# Substitutions in a minibinder against a DUF2007 domain-containing protein

The target is a DUF2007 domain-containing protein from an Actinomycetes bacterium.

Target sequence: MDDWVVVEVARSEPEAELLCSVLRGAGIECLPRLTNSGAGAGDGLGTVGAHDIMVSTQDAQDAREILHEPR

Starting binder: DIESYERYLKDAQSIVEKLQYLEFDPSVLEIAIRALKRFRKNVEKKIEEVEEEIEEGSSRRARRLKRIFIYILIYADYIIRMLKRLLKRAKSS

Modelled complex:
């Protein structure tokens, strides 16, 4: 079953695109999605709104390791 | 493949240019810098492979590939420097 899960939340669309670019470079498919969960339901505006970084459940652990890998 | 490497760097540069005019989370930049450093190391390994081919039997194709990979390293370093400048600016605000 290839469900999608949120592994990170980005503050804006460009930040979400950068995180997805990192994941895609590692071979992980990434879907940035505008979130409804800001301070309320009204935070769903495009490039200024928070975005969920979604990956398949099979890739979730690898994605989290990549995004939170220590220096 | 070279085309995928060039596309990755072009996408990264486009995103960085958008971030120059926005407030951003420094941790996002740190993640991107780490990923680009890893990408650069992978390209360095490709250069070593091409250098071995040149030593075993020099070919025009292998020498051309080496020049392209070196350009890709320089491009990656440029993007890393842009990201580091943005990160430094965020820390000094």
């Amino acid at each position: 079953m290839d469900d999608w899960v949120v592994v990170e939340v980005a503050r804006s669309e460009p930040e979400a695109e950068l995180l997805c670019s990192v994941l895609r470079g590692a071979g992980i498919e990434c879907l940035p999605r505008l979130t409804n969960s800001g301070a309320g339901a009204g935070d769903g505006l495009g490039t200024v709104g928070a975005h969920d970084i979604m990956v398949s459940t099979q890739d979730a652990q690898d994605a989290r390791e990549i995004l939170h890998e220590p220096r | 493949d070279i085309e995928s490497y060039e596309r990755y760097l072009k996408d990264a540069q486009s995103i960085v240019e958008k971030l120059q005019y926005l407030e951003f989370d420094p941790s996002v930049l740190e993640i991107a810098i780490r990923a680009l450093k890893r990408f650069r190391k992978n390209v360095e390994k490709k250069i070593e492979e091409v250098e071995e081919e040149i030593e075993e039997g020099s070919s025009r194709r292998a020498r051309r590939l080496k020049r392209i990979f070196i350009y890709i390293l320089i491009y990656a370093d440029y993007i890393i420097r842009m990201l580091k400048r943005l990160l430094k600016r965020a820390k000094s605000s």

All structures and binding changes here are computed by a model that predicts each variant's interface, and none is measured.

## Leu29→Ala

What happens when Leu29, in the binder's second helix, shrinks to alanine?

Result: Predicted binding is reduced, and the starting design stays. Leu29 only grazes the target's Leu18, yet the mutant cannot be placed reliably on the target. So small a contact hardly explains this; the leucine may help support the binder's own fold.

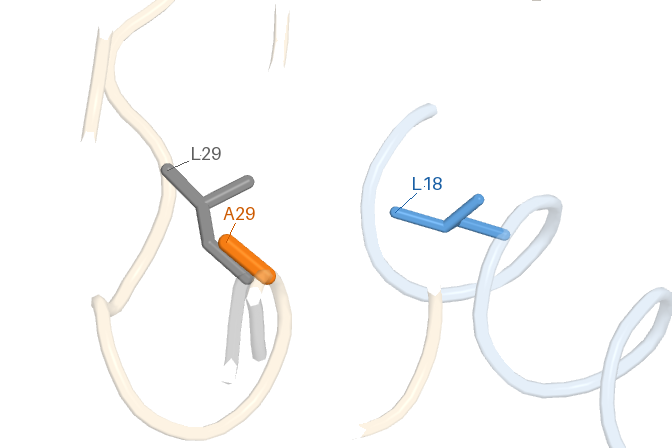
Leu29→Ala near the target's Leu18, with the old side chain in gray, the new one in orange and target residues in blue. The close-ups each come from a single predicted structure, whose polar contacts are dashed; the text goes by what most predictions agree on, which may be fewer bonds.

## Ile15→Met and Ile31→Leu

Can an isoleucine in each of the binder's first two helices give way to another hydrophobic residue?

Result: The mutant is expected to be a weaker binder and is dropped. Ile15 lies against the target's Glu17 and Leu18, and Ile31 against its Leu19, Val22 and Leu67. After the substitutions, the model finds no dependable binding arrangement. Side-chain shape may matter as well as hydrophobicity, but neither change can be singled out.

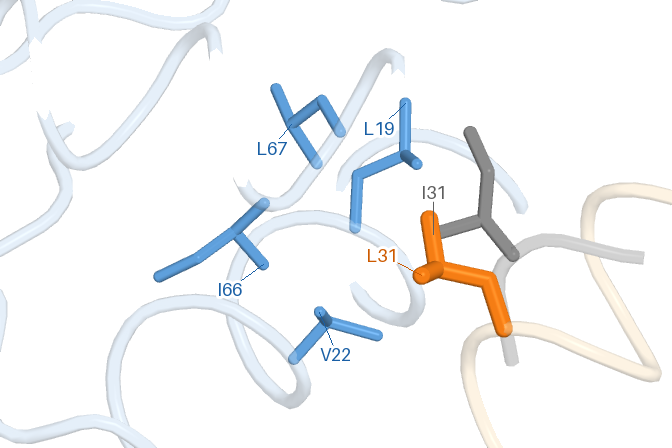
Ile31→Leu beside the target's Leu19, Val22, Ile66 and Leu67.

## Ala12→Val

How does a slightly larger side chain fare at position 12, in the binder's first helix?

Result: Predicted binding is improved, and this becomes the best design so far. Alanine has no consistent contact with the target, whereas valine just reaches its Leu18 and Ser21. The added methyl groups probably fill a little space at the edge of the interface.

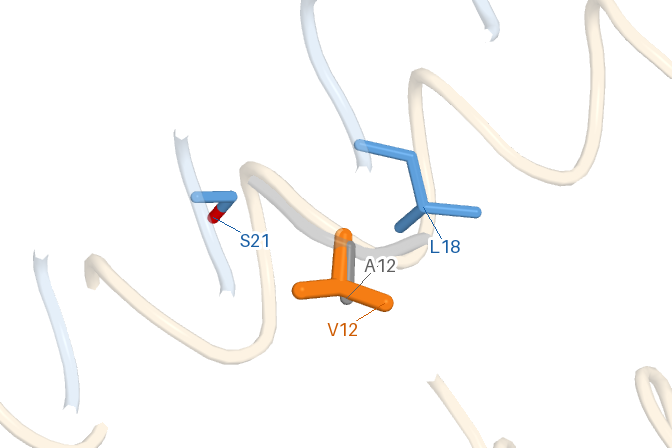
Ala12→Val near the target's Leu18 and Ser21.

## Phe24→Val and Asp25→Ala

What if two neighbors in the loop between those helices both become smaller?

Result: Predicted binding is greatly improved, and both substitutions carry forward. Val24 rests against the target's Glu15 as phenylalanine did, and Ala25 keeps the backbone hydrogen bond to that glutamate. Elsewhere, the binder's Ile15 loses contact with the target's Pro14, and its Val28 with the target's Leu18.

These contacts do not explain the gain. Removing a negative charge near Glu15 may relieve repulsion, and valine may fit more easily, but the two effects cannot be separated.

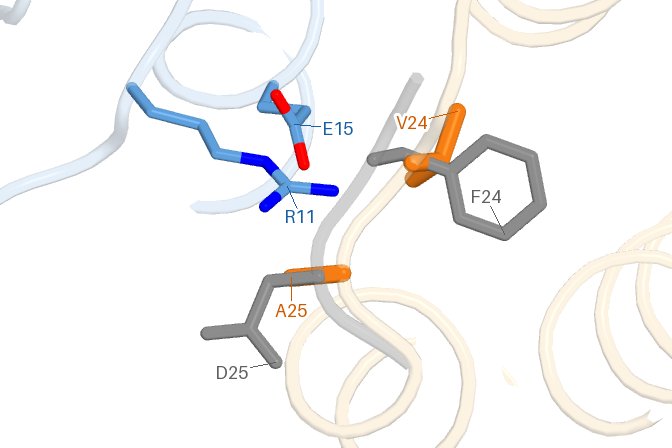
Phe24→Val and Asp25→Ala beside the target's Arg11 and Glu15.

## Tyr8→Phe and Ile15→Arg

What follows when the binder's first helix loses a hydroxyl group and gains a positive charge?

Result: Predicted binding is essentially unchanged, so neither is kept. Phe8 sits against the target's Gly25 just as tyrosine does. Arg15 retains isoleucine's contacts with the target's Glu17 and Leu18 and adds a salt bridge to Glu17. However, it also approaches the target's positively charged Arg24, and the binder's Lys18 loses contact with the target's Pro14.

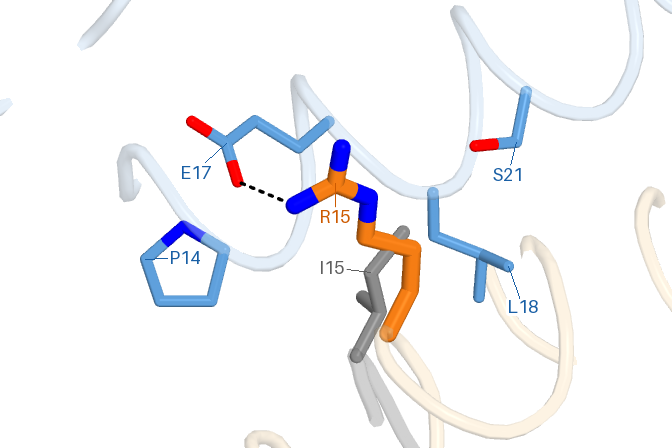
Ile15→Arg among the target's Pro14, Glu17, Leu18 and Ser21.

## Ile15→Arg

What does the arginine do on its own?

Result: Again, predicted binding is about the same, and Ile15 stays. Arg15 keeps the old contacts, pairs with the target's Glu17 and hydrogen-bonds to its Ser21. The binder's Asp11 also bonds to Ser21, and its Val16 meets the target's Leu18. Repulsion from the target's Arg24 and the loss of Lys18's contact with Pro14 may cancel these gains. A new salt bridge has to be judged with its surroundings.

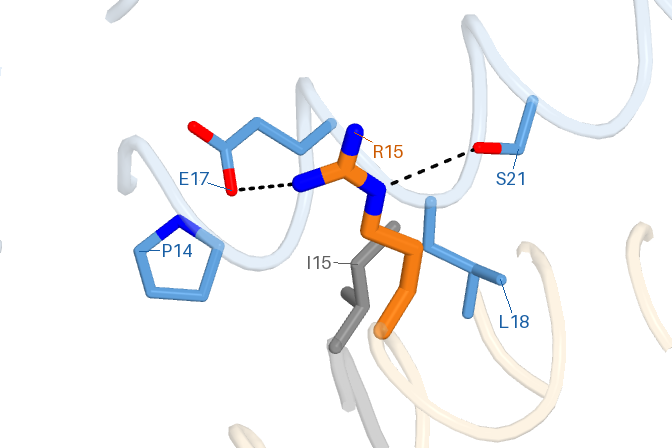
Ile15→Arg as a single substitution, with the target's Pro14, Glu17, Leu18 and Ser21.

## Gln20→Met

Does a more hydrophobic residue at position 20, in the binder's first helix, make a difference?

Result: Predicted binding hardly moves, and the mutant is set aside. Neither side chain makes lasting contact with the target, so the added hydrophobicity apparently has nothing to act on.

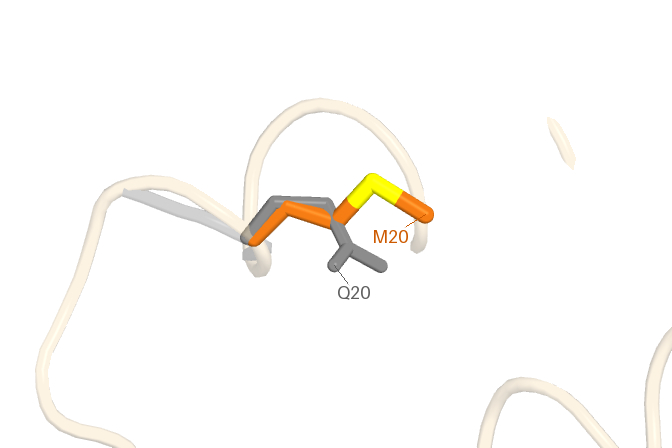
Gln20→Met, with no target residue close enough to be drawn.

## Lys18→Gln

What is the effect of removing the charge at position 18, in the same helix?

Result: The mutant is expected to bind about as well, and lysine stays. Lys18 lies against the target's Pro14 and forms a salt bridge with its Glu17. Glutamine keeps only the proline contact. The bridge seems to contribute little, as is common when water competes for both charges.

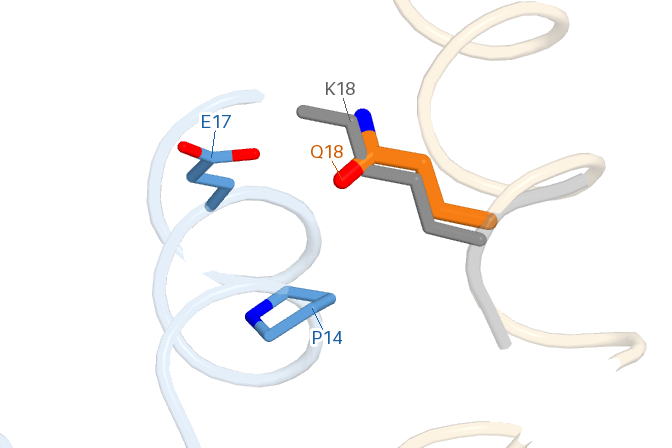
Lys18→Gln beside the target's Pro14 and Glu17.

## Val24→Asp

How does the binder's loop respond to an acidic residue at position 24?

Result: Predicted binding is sharply reduced, so valine stays. Its close contact with the target's Glu15 gives way to two negative charges near each other, which probably repel. The binder's Ile15 regains contact with the target's Pro14, but that does not make up the loss.

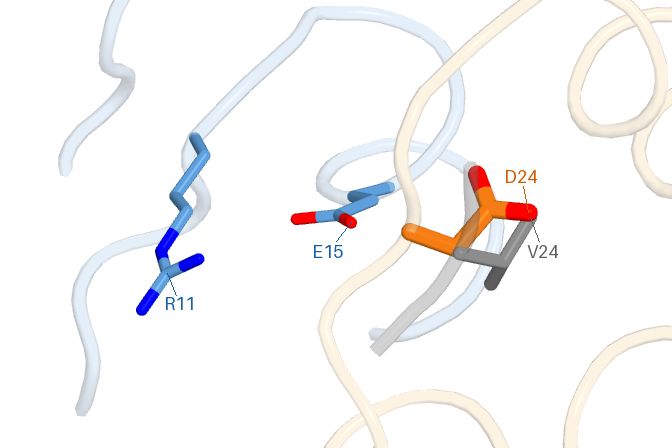
Val24→Asp near the target's Arg11 and Glu15.

## Ala32→Val

What does the step from alanine to valine do in the binder's second helix?

Result: This mutant is expected to be a much weaker binder and is discarded. Ala32 meets the target's Leu18, and valine reaches both Leu18 and Val22. The binder's Arg34 picks up the target's Pro70, while its Lys18 loses Pro14. Unlike position 12, this site already touches the target with an alanine, so extra bulk may wedge the surfaces apart.

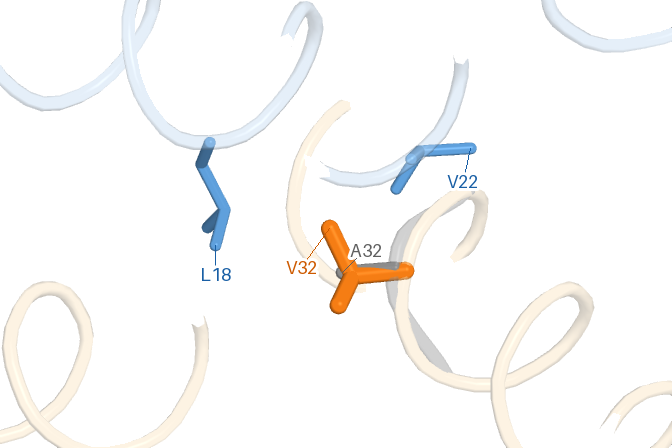
Ala32→Val beside the target's Leu18 and Val22.

## Tyr8→Trp

How does a larger aromatic ring fare early in the binder's first helix?

Result: Predicted binding is improved, making this the best design so far. Tyrosine touches only the target's Gly25. Tryptophan covers both Gly25 and Ser21, and hydrogen-bonds to the serine's backbone and side chain. Glycine leaves room for a broad ring, and the indole NH offers a donor. That combination plausibly explains the gain.

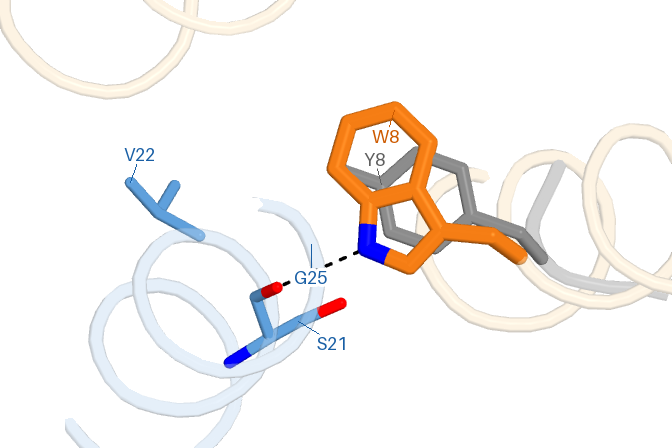
Tyr8→Trp beside the target's Ser21, Val22 and Gly25.

## Arg34→Gln

What happens when Arg34, in the binder's second helix, becomes shorter and neutral?

Result: There is no clear change in predicted binding, and arginine is retained. Arg34 hydrogen-bonds to the backbone of the target's Ile66 and Glu69 and lies along Glu69. Glutamine holds none of these contacts. They involve the target's possibly flexible tail, which may be why they count for little.

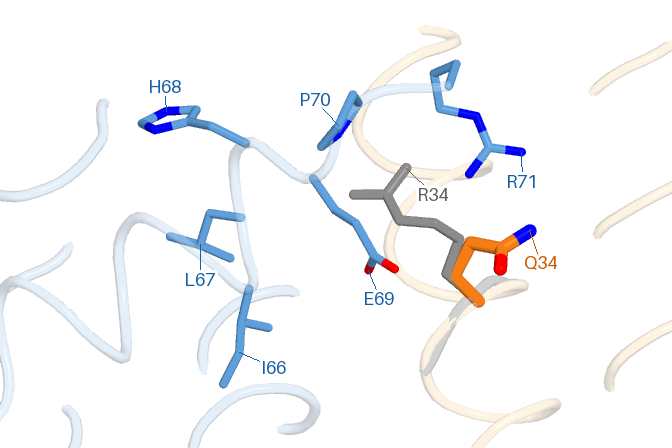
Arg34→Gln near the target's Ile66, Leu67, Glu69 and Arg71.

## Ala25→Tyr

What does an aromatic side chain do at position 25 of the binder's loop?

Result: Predicted binding is greatly reduced, and alanine stays. Tyrosine preserves the backbone hydrogen bond to the target's Glu15 and adds contact with its Arg11. Farther away, the binder's Arg34 stops lying along the target's Glu69 and bonds to the backbone of its Leu67. These changes do not readily explain the drop; the ring may crowd the loop.

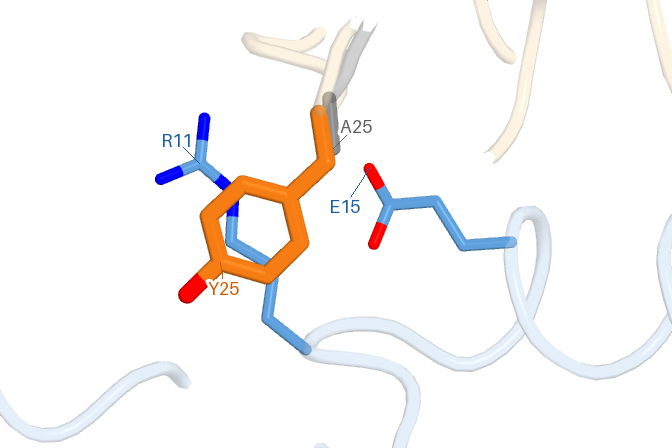
Ala25→Tyr near the target's Arg11 and Glu15.

## Val12→Tyr and Ile15→Ala

What if bulk moves along the binder's first helix, from position 15 to position 12?

Result: A weaker binder is expected, and neither substitution is kept. Where valine only brushes the target's Leu18 and Ser21, tyrosine presses against both and against Val22. Ala15 still meets the target's Glu17 and Leu18, but with a smaller side chain. Crowding at 12, thinner coverage at 15, or both could be responsible.

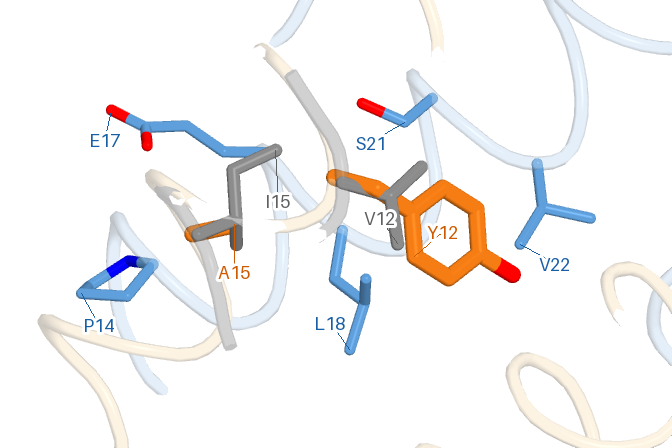
Val12→Tyr and Ile15→Ala with the target's Pro14, Glu17, Leu18, Ser21 and Val22.

## Val16→Met

How does a longer, more flexible side chain fare at position 16 of that helix?

Result: Predicted binding is little changed, so valine remains. Its faint contact with the target's Leu18 disappears with methionine, and the binder's Arg34 no longer lies along the target's Glu69. Both contacts appear marginal.

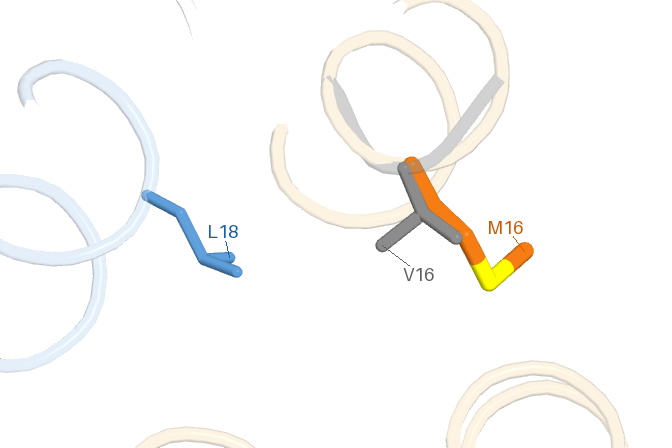
Val16→Met near the target's Leu18.

## Glu23→Tyr and Arg34→Phe

What comes of turning two charged binder residues, in the loop and second helix, into aromatics?

Result: The mutant is expected to bind about equally well and is not adopted. Glu23 skims the target's Arg11 and Glu15, and tyrosine skims only Glu15. Phe34 gives up arginine's backbone hydrogen bonds and rests against the target's Glu69 and Arg71. Both sites seem tolerant, although opposing effects could cancel.

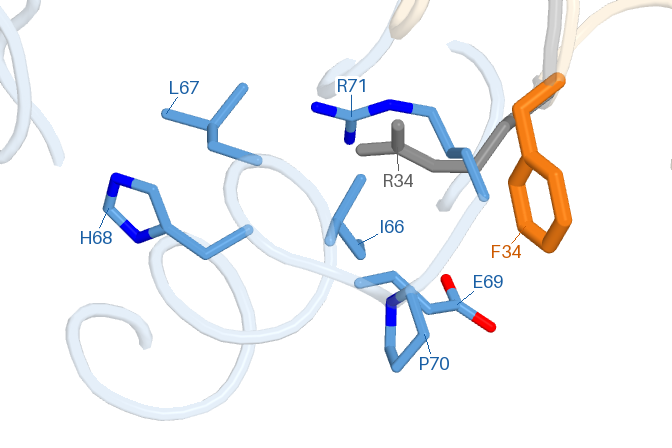
Arg34→Phe near the target's Ile66, Glu69, Pro70 and Arg71.

## The final design

The best design overall carries Tyr8→Trp, Ala12→Val, Phe24→Val and Asp25→Ala. Its predicted binding is far better than that of the starting design, and the model is confident in its interface.

Final binder: DIESYERWLKDVQSIVEKLQYLEVAPSVLEIAIRALKRFRKNVEKKIEEVEEEIEEGSSRRARRLKRIFIYILIYADYIIRMLKRLLKRAKSS

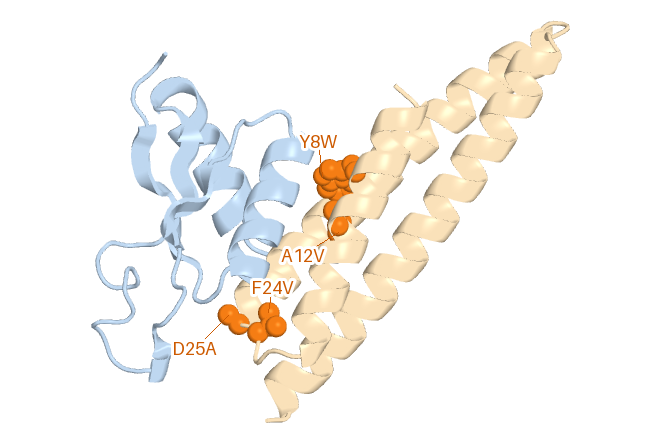
The final complex, with the target in pale blue, the binder in pale orange and the side chains that differ from the start as orange spheres.

## What this target wants from a binder

The predictions favor mostly nonpolar coverage of the target's helix from Pro14 to Gly25. The binder's Ile15 and Ala32 meet the target's Leu18, and its Ile31 spans the target's Leu19, Val22 and Leu67. The binder's Leu19 and Leu22 cover Pro14, while its Val28 and Ala35 meet the target's Leu19 and Val22 respectively, though these four are never varied.

The preferred side chains are tryptophan at binder position 8, over the target's Ser21 and Gly25, a modest hydrophobic residue at 12, and alanine at 32. In the loop, the predictions favor small, uncharged Val24 and Ala25 beside the target's Glu15, with the backbone hydrogen bond preserved. Charged contacts from binder positions 15, 18 and 34 make little predicted difference.

The predictions argue against an acid at binder position 24, a bulky ring at 25, even a valine at 32, and trimming Leu29 to alanine. At positions 25 and 32, touching more of the target goes with much weaker predicted binding, so fit appears to matter more than reach.